# A minibinder on the helical surface of a sigma-70 factor

The binder covered a helical surface near the C-terminus of a sigma-70 family RNA polymerase sigma factor from Kriegella aquimaris, where aromatic and aliphatic side chains lay among lysines and acidic residues. Nothing was measured: the structures were modelled, and each effect on binding was a computational judgment drawn from a prediction of the interface.

Target sequence: MPHIDQEKVILIRNDRSCFEGVYKTCKPLAMGFMRKQINLGTPQVSLDDIYQDALIVLYEKILDNSFTLSCSIQTYVNSVCRNMLLKKLRDNPKHTEIKGDFDPNISDDLGEENIKDRKFEALKWAFEELSRGGGKCAEMLKLFWYKKNSIKQLTDFFSYENDETTKVQKSKCQKRLKKIATNYILQVT

Starting binder, 64 residues: MKGLKKKYKDFPSPKDLLFYLRLAYAVILPDDSKEIMEELYNTDLDNEEAQKKFIDFYDEYYNQ

Here is the predicted structure of the unmutated complex.
């Protein structure tokens, strides 16, 4: 299903001067998105060059009549920038670290490979948000899925009345996590 | 382990990656083969056969 920004794609196909507005509008958020992805010691990566290259990719995609946006233009640009940044960091192996922070305000890409990676990253982000919110859910899910504690061990740890209560609470926590991850994915799709 | 880290370098360890894959199958992909969940829950990444199974589960996750 095309995104409402598909109207902008059609406009640019008919009048290429309209692309400059997209370039100017998308730049601040894409630059901020990339800055959050790198450490201070990351060597010799020009984010301005990456942004320019990403916008060339977008421009070429817009001119391809088979191209249809299923996300915002900003989301598409951010994802192309991320892929190009990752490639440049991989080509310089001395410091290929990227911070694990996953900014929920940054729209993620809907390119084919990037969509698949986004689902997994959305879950990671959602779990970190669950952790920040407090409560028992993040700890319970980590004890069960990471440390492989049994339901009985969780019942004792959280002082629930019985194992059935623990199963219900774990299910509620998993539904909460799913809701957070799904909301993140919908915002970027 | 090297193939997994090459593909998923944003995770600090294979155990962290395995944890999030378990969550993905339990939470995002409710099409719930109990067999798949039991296999994934019991998977250790300490040999090549277990790593191959993990990669197969990850690829299946992306195809849903």

The binder's second helix supplied most of the contacts, including Phe19 against target Phe127, Lys142, Trp145 and Tyr146, and Tyr20 against target Phe120, Lys124 and Phe127. Each mutant was built on the best design so far, the incumbent, and compared with it. Substituted residues always belong to the binder.

## The second helix and its approach

Leu21 to Tyr with Tyr58 to Leu was predicted to leave binding about the same, so the starting design stayed. Tyr21 rested on target Phe120 as leucine had, while position 58 gave up only a glancing touch of that ring. Elsewhere, binder Asp32 gained a salt bridge to target Lys116, and binder Tyr62 left target Asp117.

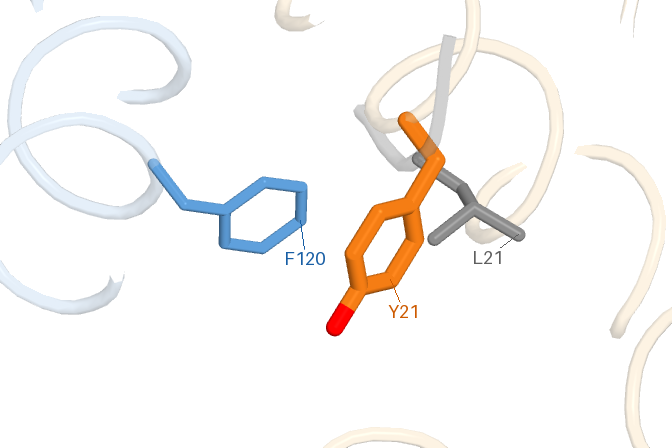
Leu21 to Tyr beside target Phe120, with the old side chain gray, the new one orange and target residues blue. Throughout, dashed lines are the polar contacts of just the one model drawn; only those that persist from model to model count as bonds in the text.

Lys9 to Glu with Leu17 to Ile was predicted to impair binding. The mutant could not be placed reliably on the target. Lys9 had held no lasting contact and Leu17 had only grazed target Phe120, so the contacts offered little explanation.

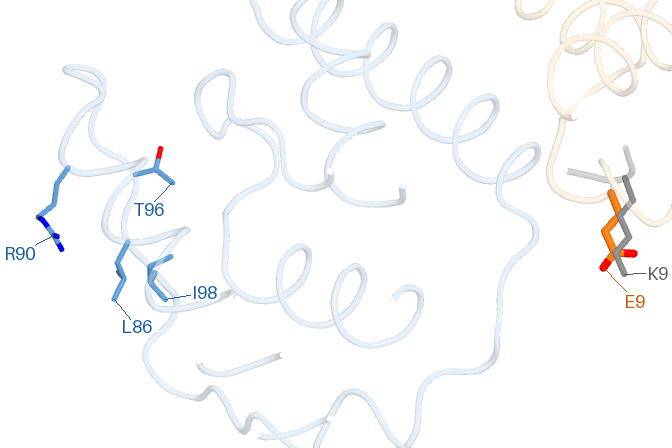
Lys9 to Glu, with target Leu86, Arg90, Thr96 and Ile98.

For Arg22 to Gln with Ile28 to Val, the prediction was impaired binding. Gln22 replaced a like-charge approach to target Lys148 with a hydrogen bond, but lost arginine's bond to the backbone of target Trp145. The shorter Val28 no longer reached target Leu123, and the binder shifted. Either loss may have outweighed the relief of repulsion.

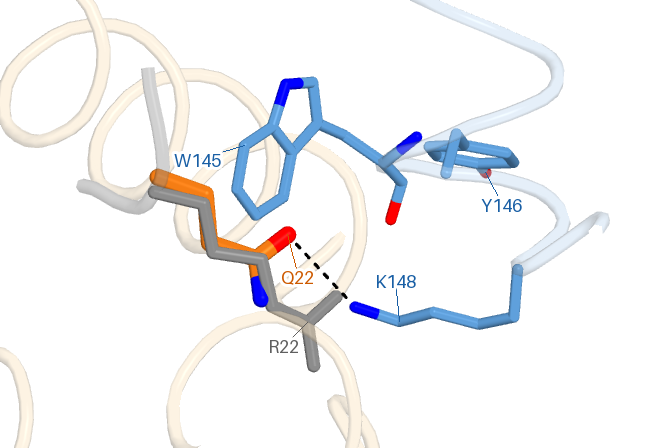
Arg22 to Gln, with target Trp145, Tyr146 and Lys148.

Phe11 to Tyr with Val27 to Pro was predicted to impair binding severely, leaving no dependable pose. Phe11 had lain against target Phe120 and Lys124, and Val27 against target Gln174, Leu177 and Lys178. Proline lacks the amide hydrogen used in helical bonding and might have distorted the second helix, though this pair could not separate the causes.

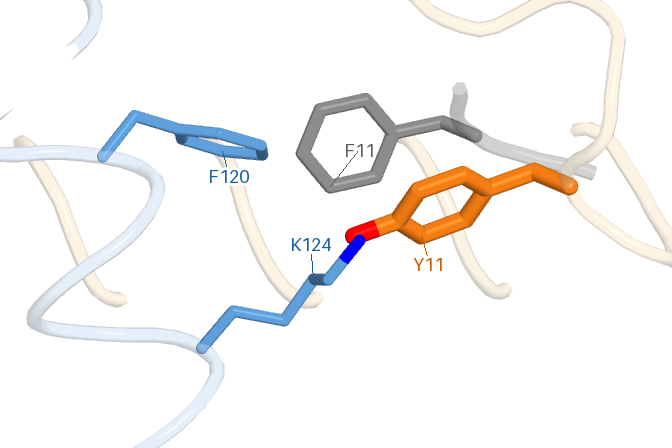
Phe11 to Tyr, with target Phe120 and Lys124.

Combining Lys6 to Glu, Leu23 to Ile and Ile28 to Val was predicted to impair binding, and the docking became uncertain. Lys6 had made no steady contact, but Leu23 had sat in a hydrophobic pocket of target Leu123, Phe127, Leu141, Trp145 and Leu177. Isoleucine branches nearer the backbone and may have fitted poorly there, while valine again shortened a side chain that had touched target Leu123.

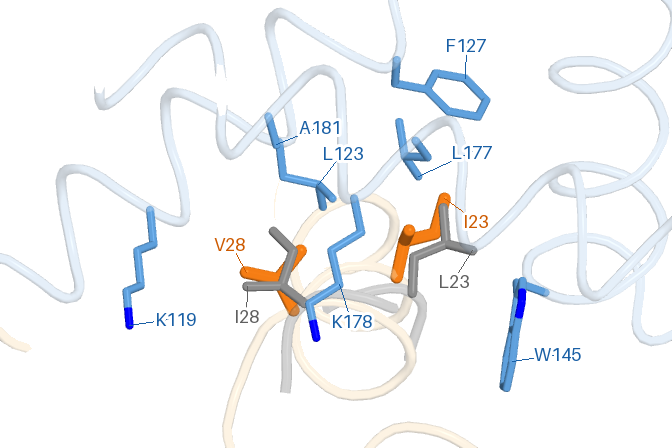
Leu23 to Ile and Ile28 to Val, with target residues including Leu123, Phe127, Trp145 and Leu177.

## The Trp145 rim and the N-terminal segment

Tyr41 to Ile, alone in the third helix, was predicted to improve binding, and this mutant became the incumbent. Tyrosine had packed against target Phe144, Trp145 and Lys148. Isoleucine kept the Trp145 contact and the backbone hydrogen bond to Lys148. The gain came despite less packing, perhaps because a compact side chain let the helix settle more easily at this rim.

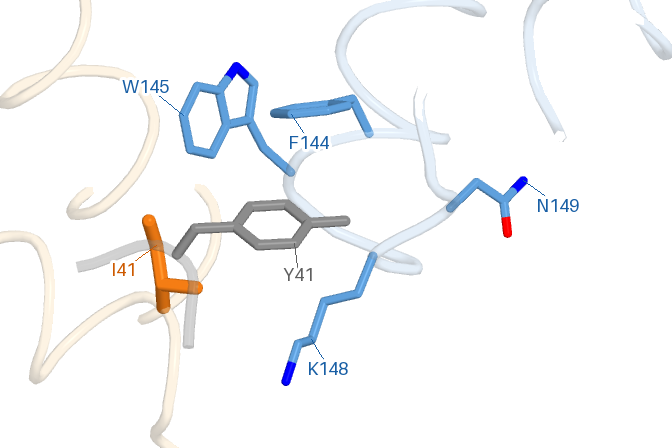
Tyr41 to Ile, with target Phe144, Trp145, Lys148 and Asn149.

Lys6 to Glu with Phe11 to Tyr was predicted to improve binding, and both were carried forward. Glu6 stayed off the target, and Tyr11 kept target Lys124 while leaving Phe120. New contacts appeared elsewhere, including binder Met1 against target Lys116 and a backbone hydrogen bond from binder Lys2 to target Asp117. Neither substitution could be credited alone, but their tolerance here cast suspicion on their partners in the earlier mutants.

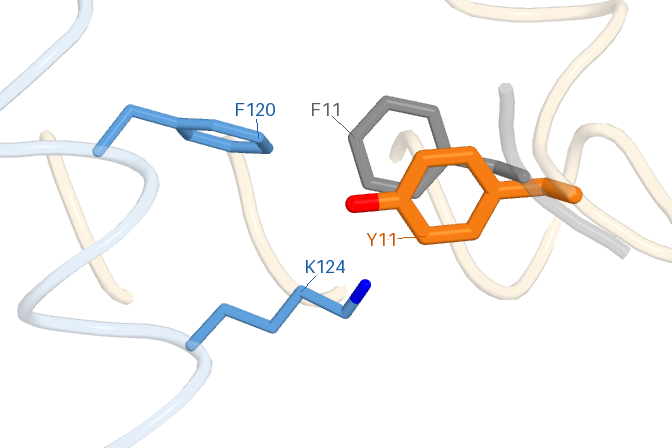
Phe11 to Tyr, with target Phe120 and Lys124 and the old binder overlaid on the new pose.

## The Leu123 and Leu177 pocket

Predicted binding was essentially unchanged by Val27 to Thr with Gln64 to Arg, and neither was kept. Threonine, shaped like valine but more polar, retained target Gln174 and lost Leu123 and Lys178, while binder Ile28 picked up Lys178. Arg64 dropped glutamine's hydrogen bonds to target Leu29 and Asn78, suggesting that this outlying patch contributed little.

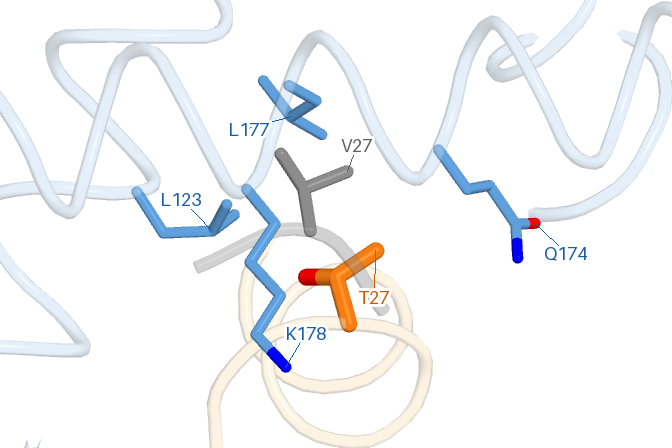
Val27 to Thr, with target Leu123, Gln174, Leu177 and Lys178.

Tyr11 to Glu with Leu23 to Ile was predicted to impair binding greatly, and no trustworthy complex emerged. The mutant removed the ring lying along target Lys124 and reshaped the side chain in the hydrophobic pocket. Both mutants carrying Ile23 had now fared poorly, although neither isolated it.

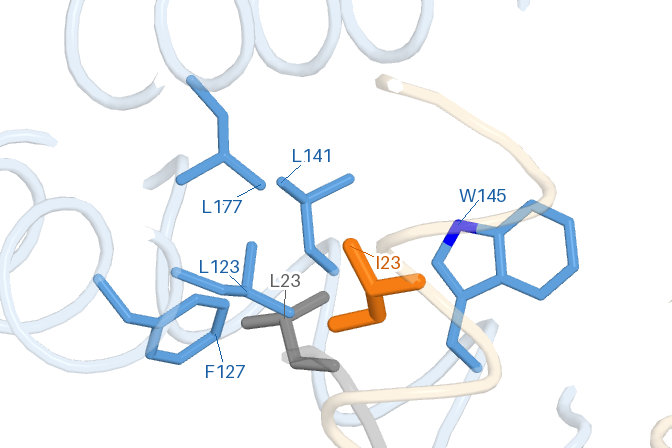
Leu23 to Ile, with target Leu123, Phe127, Leu141, Trp145 and Leu177.

Leu23 to Ala by itself brought a large predicted impairment of binding, again without a reliable pose. Alanine suits helices, so the likelier cause was lost filling: a methyl group could not span the space between target Leu123, Phe127, Leu141, Trp145 and Leu177. This tied the loss directly to position 23.

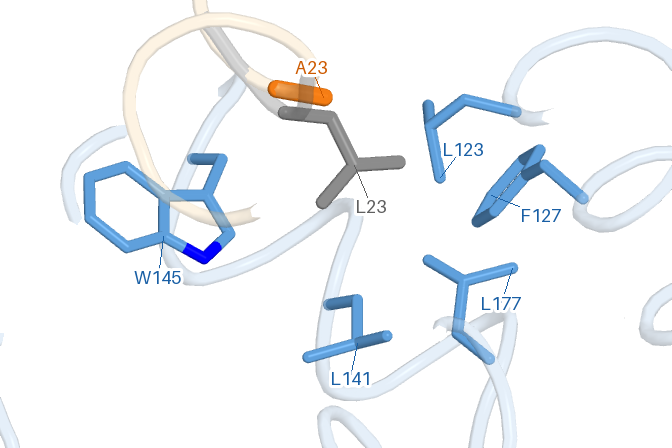
Leu23 to Ala laid onto the earlier pose, with target Leu123, Phe127, Leu141, Trp145 and Leu177.

## The aromatic face and its flanking loops

Together, Asp32 to Glu, Asn42 to Lys and Gln64 to Arg were predicted to impair binding sharply. Glu32 exchanged an unfavorable approach to target Glu112 for a salt bridge with Lys116, while the previously free position 42 brought a positive charge near target Lys148. Arg64 again lost its contacts. The binder moved, and its Met1 left target Lys116, Asp117 and Phe120. The new salt bridge evidently did not compensate.

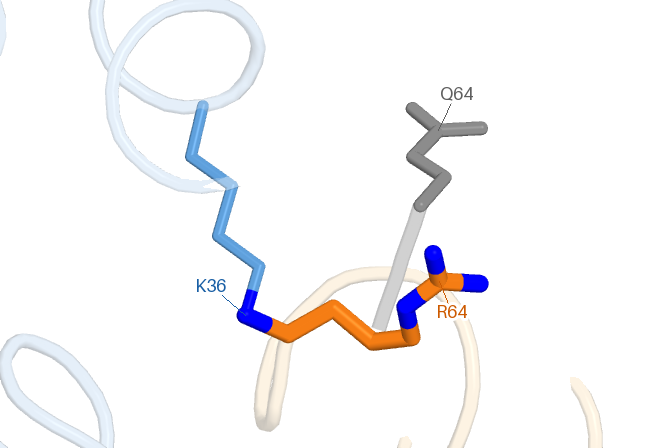
Gln64 to Arg, with target Lys36 and the old binder overlaid on the new pose.

The mutant with Tyr20 to Phe, Val27 to Glu and Glu35 to Asn was predicted to impair binding severely and had no convincing placement. It removed a hydroxyl from the ring lying on target Phe120, Lys124 and Phe127, put a charge beside target Leu123, and took away the acid that had paired with target Arg35. Any of these might have contributed.

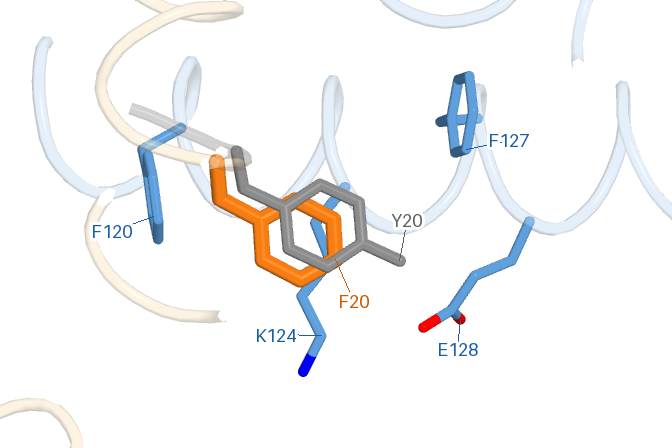
Tyr20 to Phe laid onto the earlier pose, with target Phe120, Lys124, Phe127 and Glu128.

Gly3 to Asn, Tyr11 to Phe and Ile41 to Phe were jointly predicted to impair binding by a wide margin. Position 3 remained off the target, Phe11 regained target Phe120, and Phe41 kept isoleucine's contacts with target Trp145 and Lys148. However, binder Met1 and Lys2 both lost target Asp117. Replacing the flexible glycine may have disturbed the N-terminus, or a ring may again have suited position 41 less well.

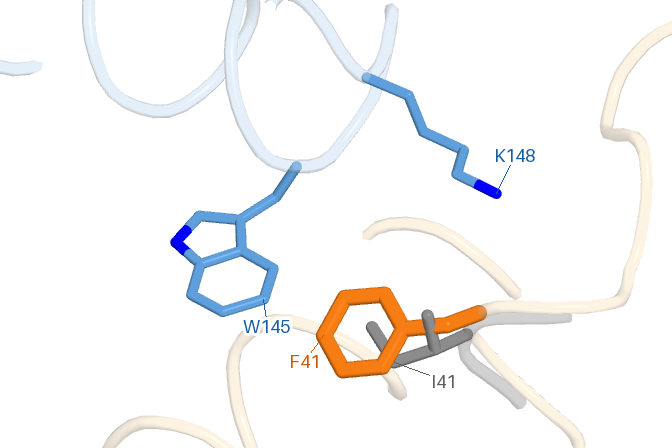
Ile41 to Phe, with target Trp145 and Lys148.

A large impairment of binding was predicted for Lys2 to Met with Val27 to Pro and Phe57 to His. Met2 touched target Asp117 without the former backbone hydrogen bond. Pro27 traded valine's packing for a backbone hydrogen bond to target Lys178, and His57 left target Pro28 and Leu29. The pose shifted, and the salt bridge from binder Lys7 to target Glu121 broke. Proline remained a suspect, though never tested alone.

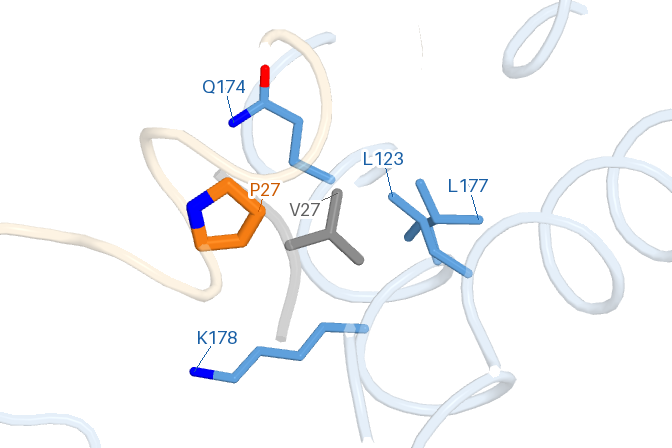
Val27 to Pro, with target Leu123, Gln174, Leu177 and Lys178.

Leu45 to Ala alone was predicted to impair binding greatly. This loop leucine had leaned on target Tyr146, which alanine did not reach. The binder changed position, and its Met1 lost target Lys116, Asp117 and Phe120. A hydrophobic contact at one edge thus seemed to steady the whole interface.

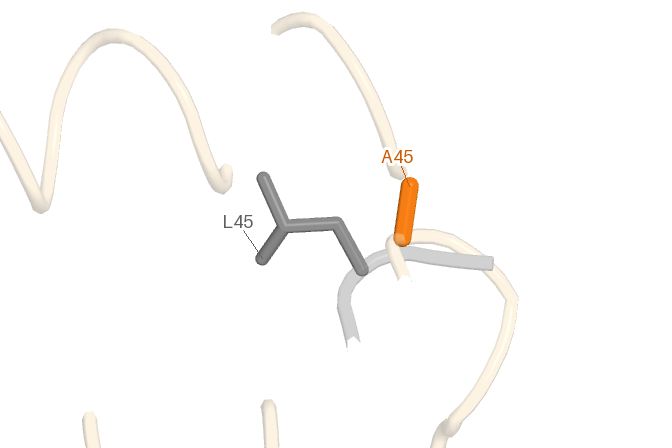
Leu45 to Ala, with the old binder overlaid on the new pose and no target residue near enough to draw.

## The Gln174 edge and the periphery

On its own, Val27 to Glu was predicted to impair binding severely. Glutamate touched and hydrogen-bonded to target Gln174 but lost valine's packing on Leu123 and Lys178, forming no salt bridge with that lysine. Since neutral threonine had lost the same packing and been tolerated in its mutant, the cost probably came from a longer, charged side chain at the pocket's edge.

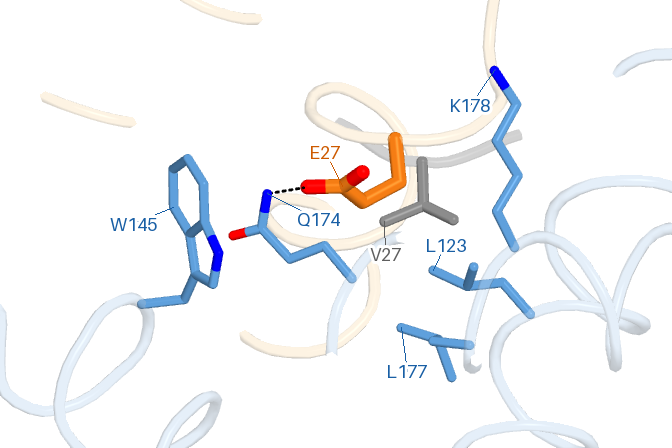
Val27 to Glu, with target Leu123, Trp145, Gln174, Leu177 and Lys178.

Pro12 to Glu, Glu39 to Ala and Asp56 to Glu were together predicted to improve binding, giving a new incumbent. None of the new residues held a steady target contact, and Glu39 had only brushed target Pro28. Binder Val27 regained target Leu177, while binder Glu35 left target Met31 and Gly32. The benefit was presumably indirect, perhaps because alanine and glutamate favor helices more than the residues they replaced at 39 and 56.

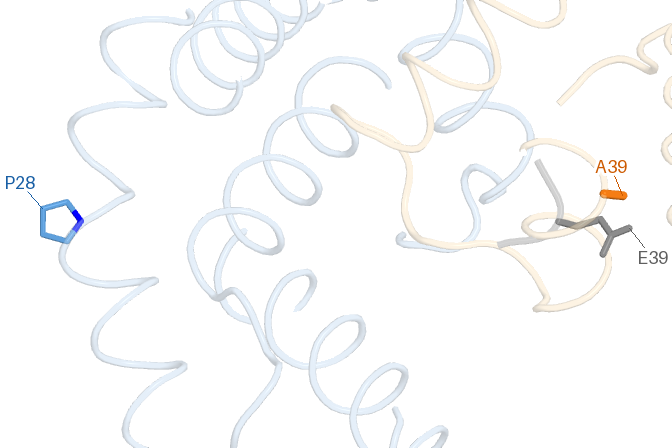
Glu39 to Ala, with target Pro28.

## The whole interface

That mutant was the best overall, with a confidently modelled interface and far better predicted binding than the start. It carried Glu6, Tyr11, Glu12, Ala39, Ile41 and Glu56.

Final binder: MKGLKEKYKDYESPKDLLFYLRLAYAVILPDDSKEIMEALINTDLDNEEAQKKFIEFYDEYYNQ

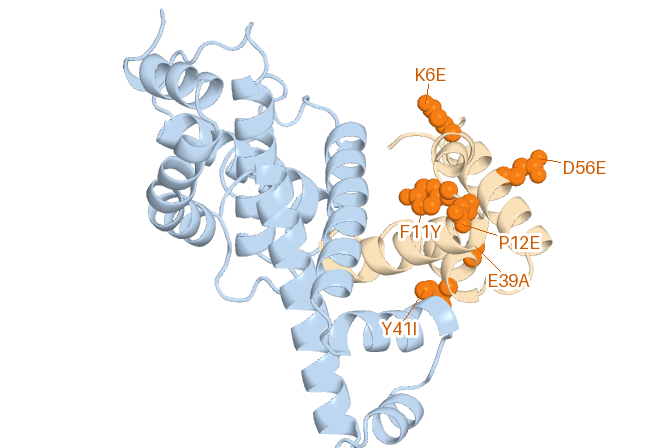
The final complex, with the target pale blue, the binder pale orange and side chains differing from the start as orange spheres.

The predictions favored a binder helix that placed leucine at 23 in the pocket of target Leu123, Phe127, Leu141, Trp145 and Leu177, with a small, uncharged residue such as valine at 27. Binder Phe19 and Tyr20 covered the adjoining aromatic surface, Ile28 reached target Leu123, and Arg22 bonded to the backbone of target Trp145, although none of these was tested singly.

At the edges, the predictions favored isoleucine over tyrosine at 41 and leucine at 45 against target Tyr146. The best design also set Tyr11 along target Lys124, Met1 on target Phe120, and Lys7 and Asp32 opposite complementary target charges. They argued against shrinking Leu23 or Leu45 to alanine or putting glutamate at 27 and, less certainly, against isoleucine at 23, proline at 27 and valine at 28. New hydrogen bonds or salt bridges generally did not make up for lost hydrophobic packing.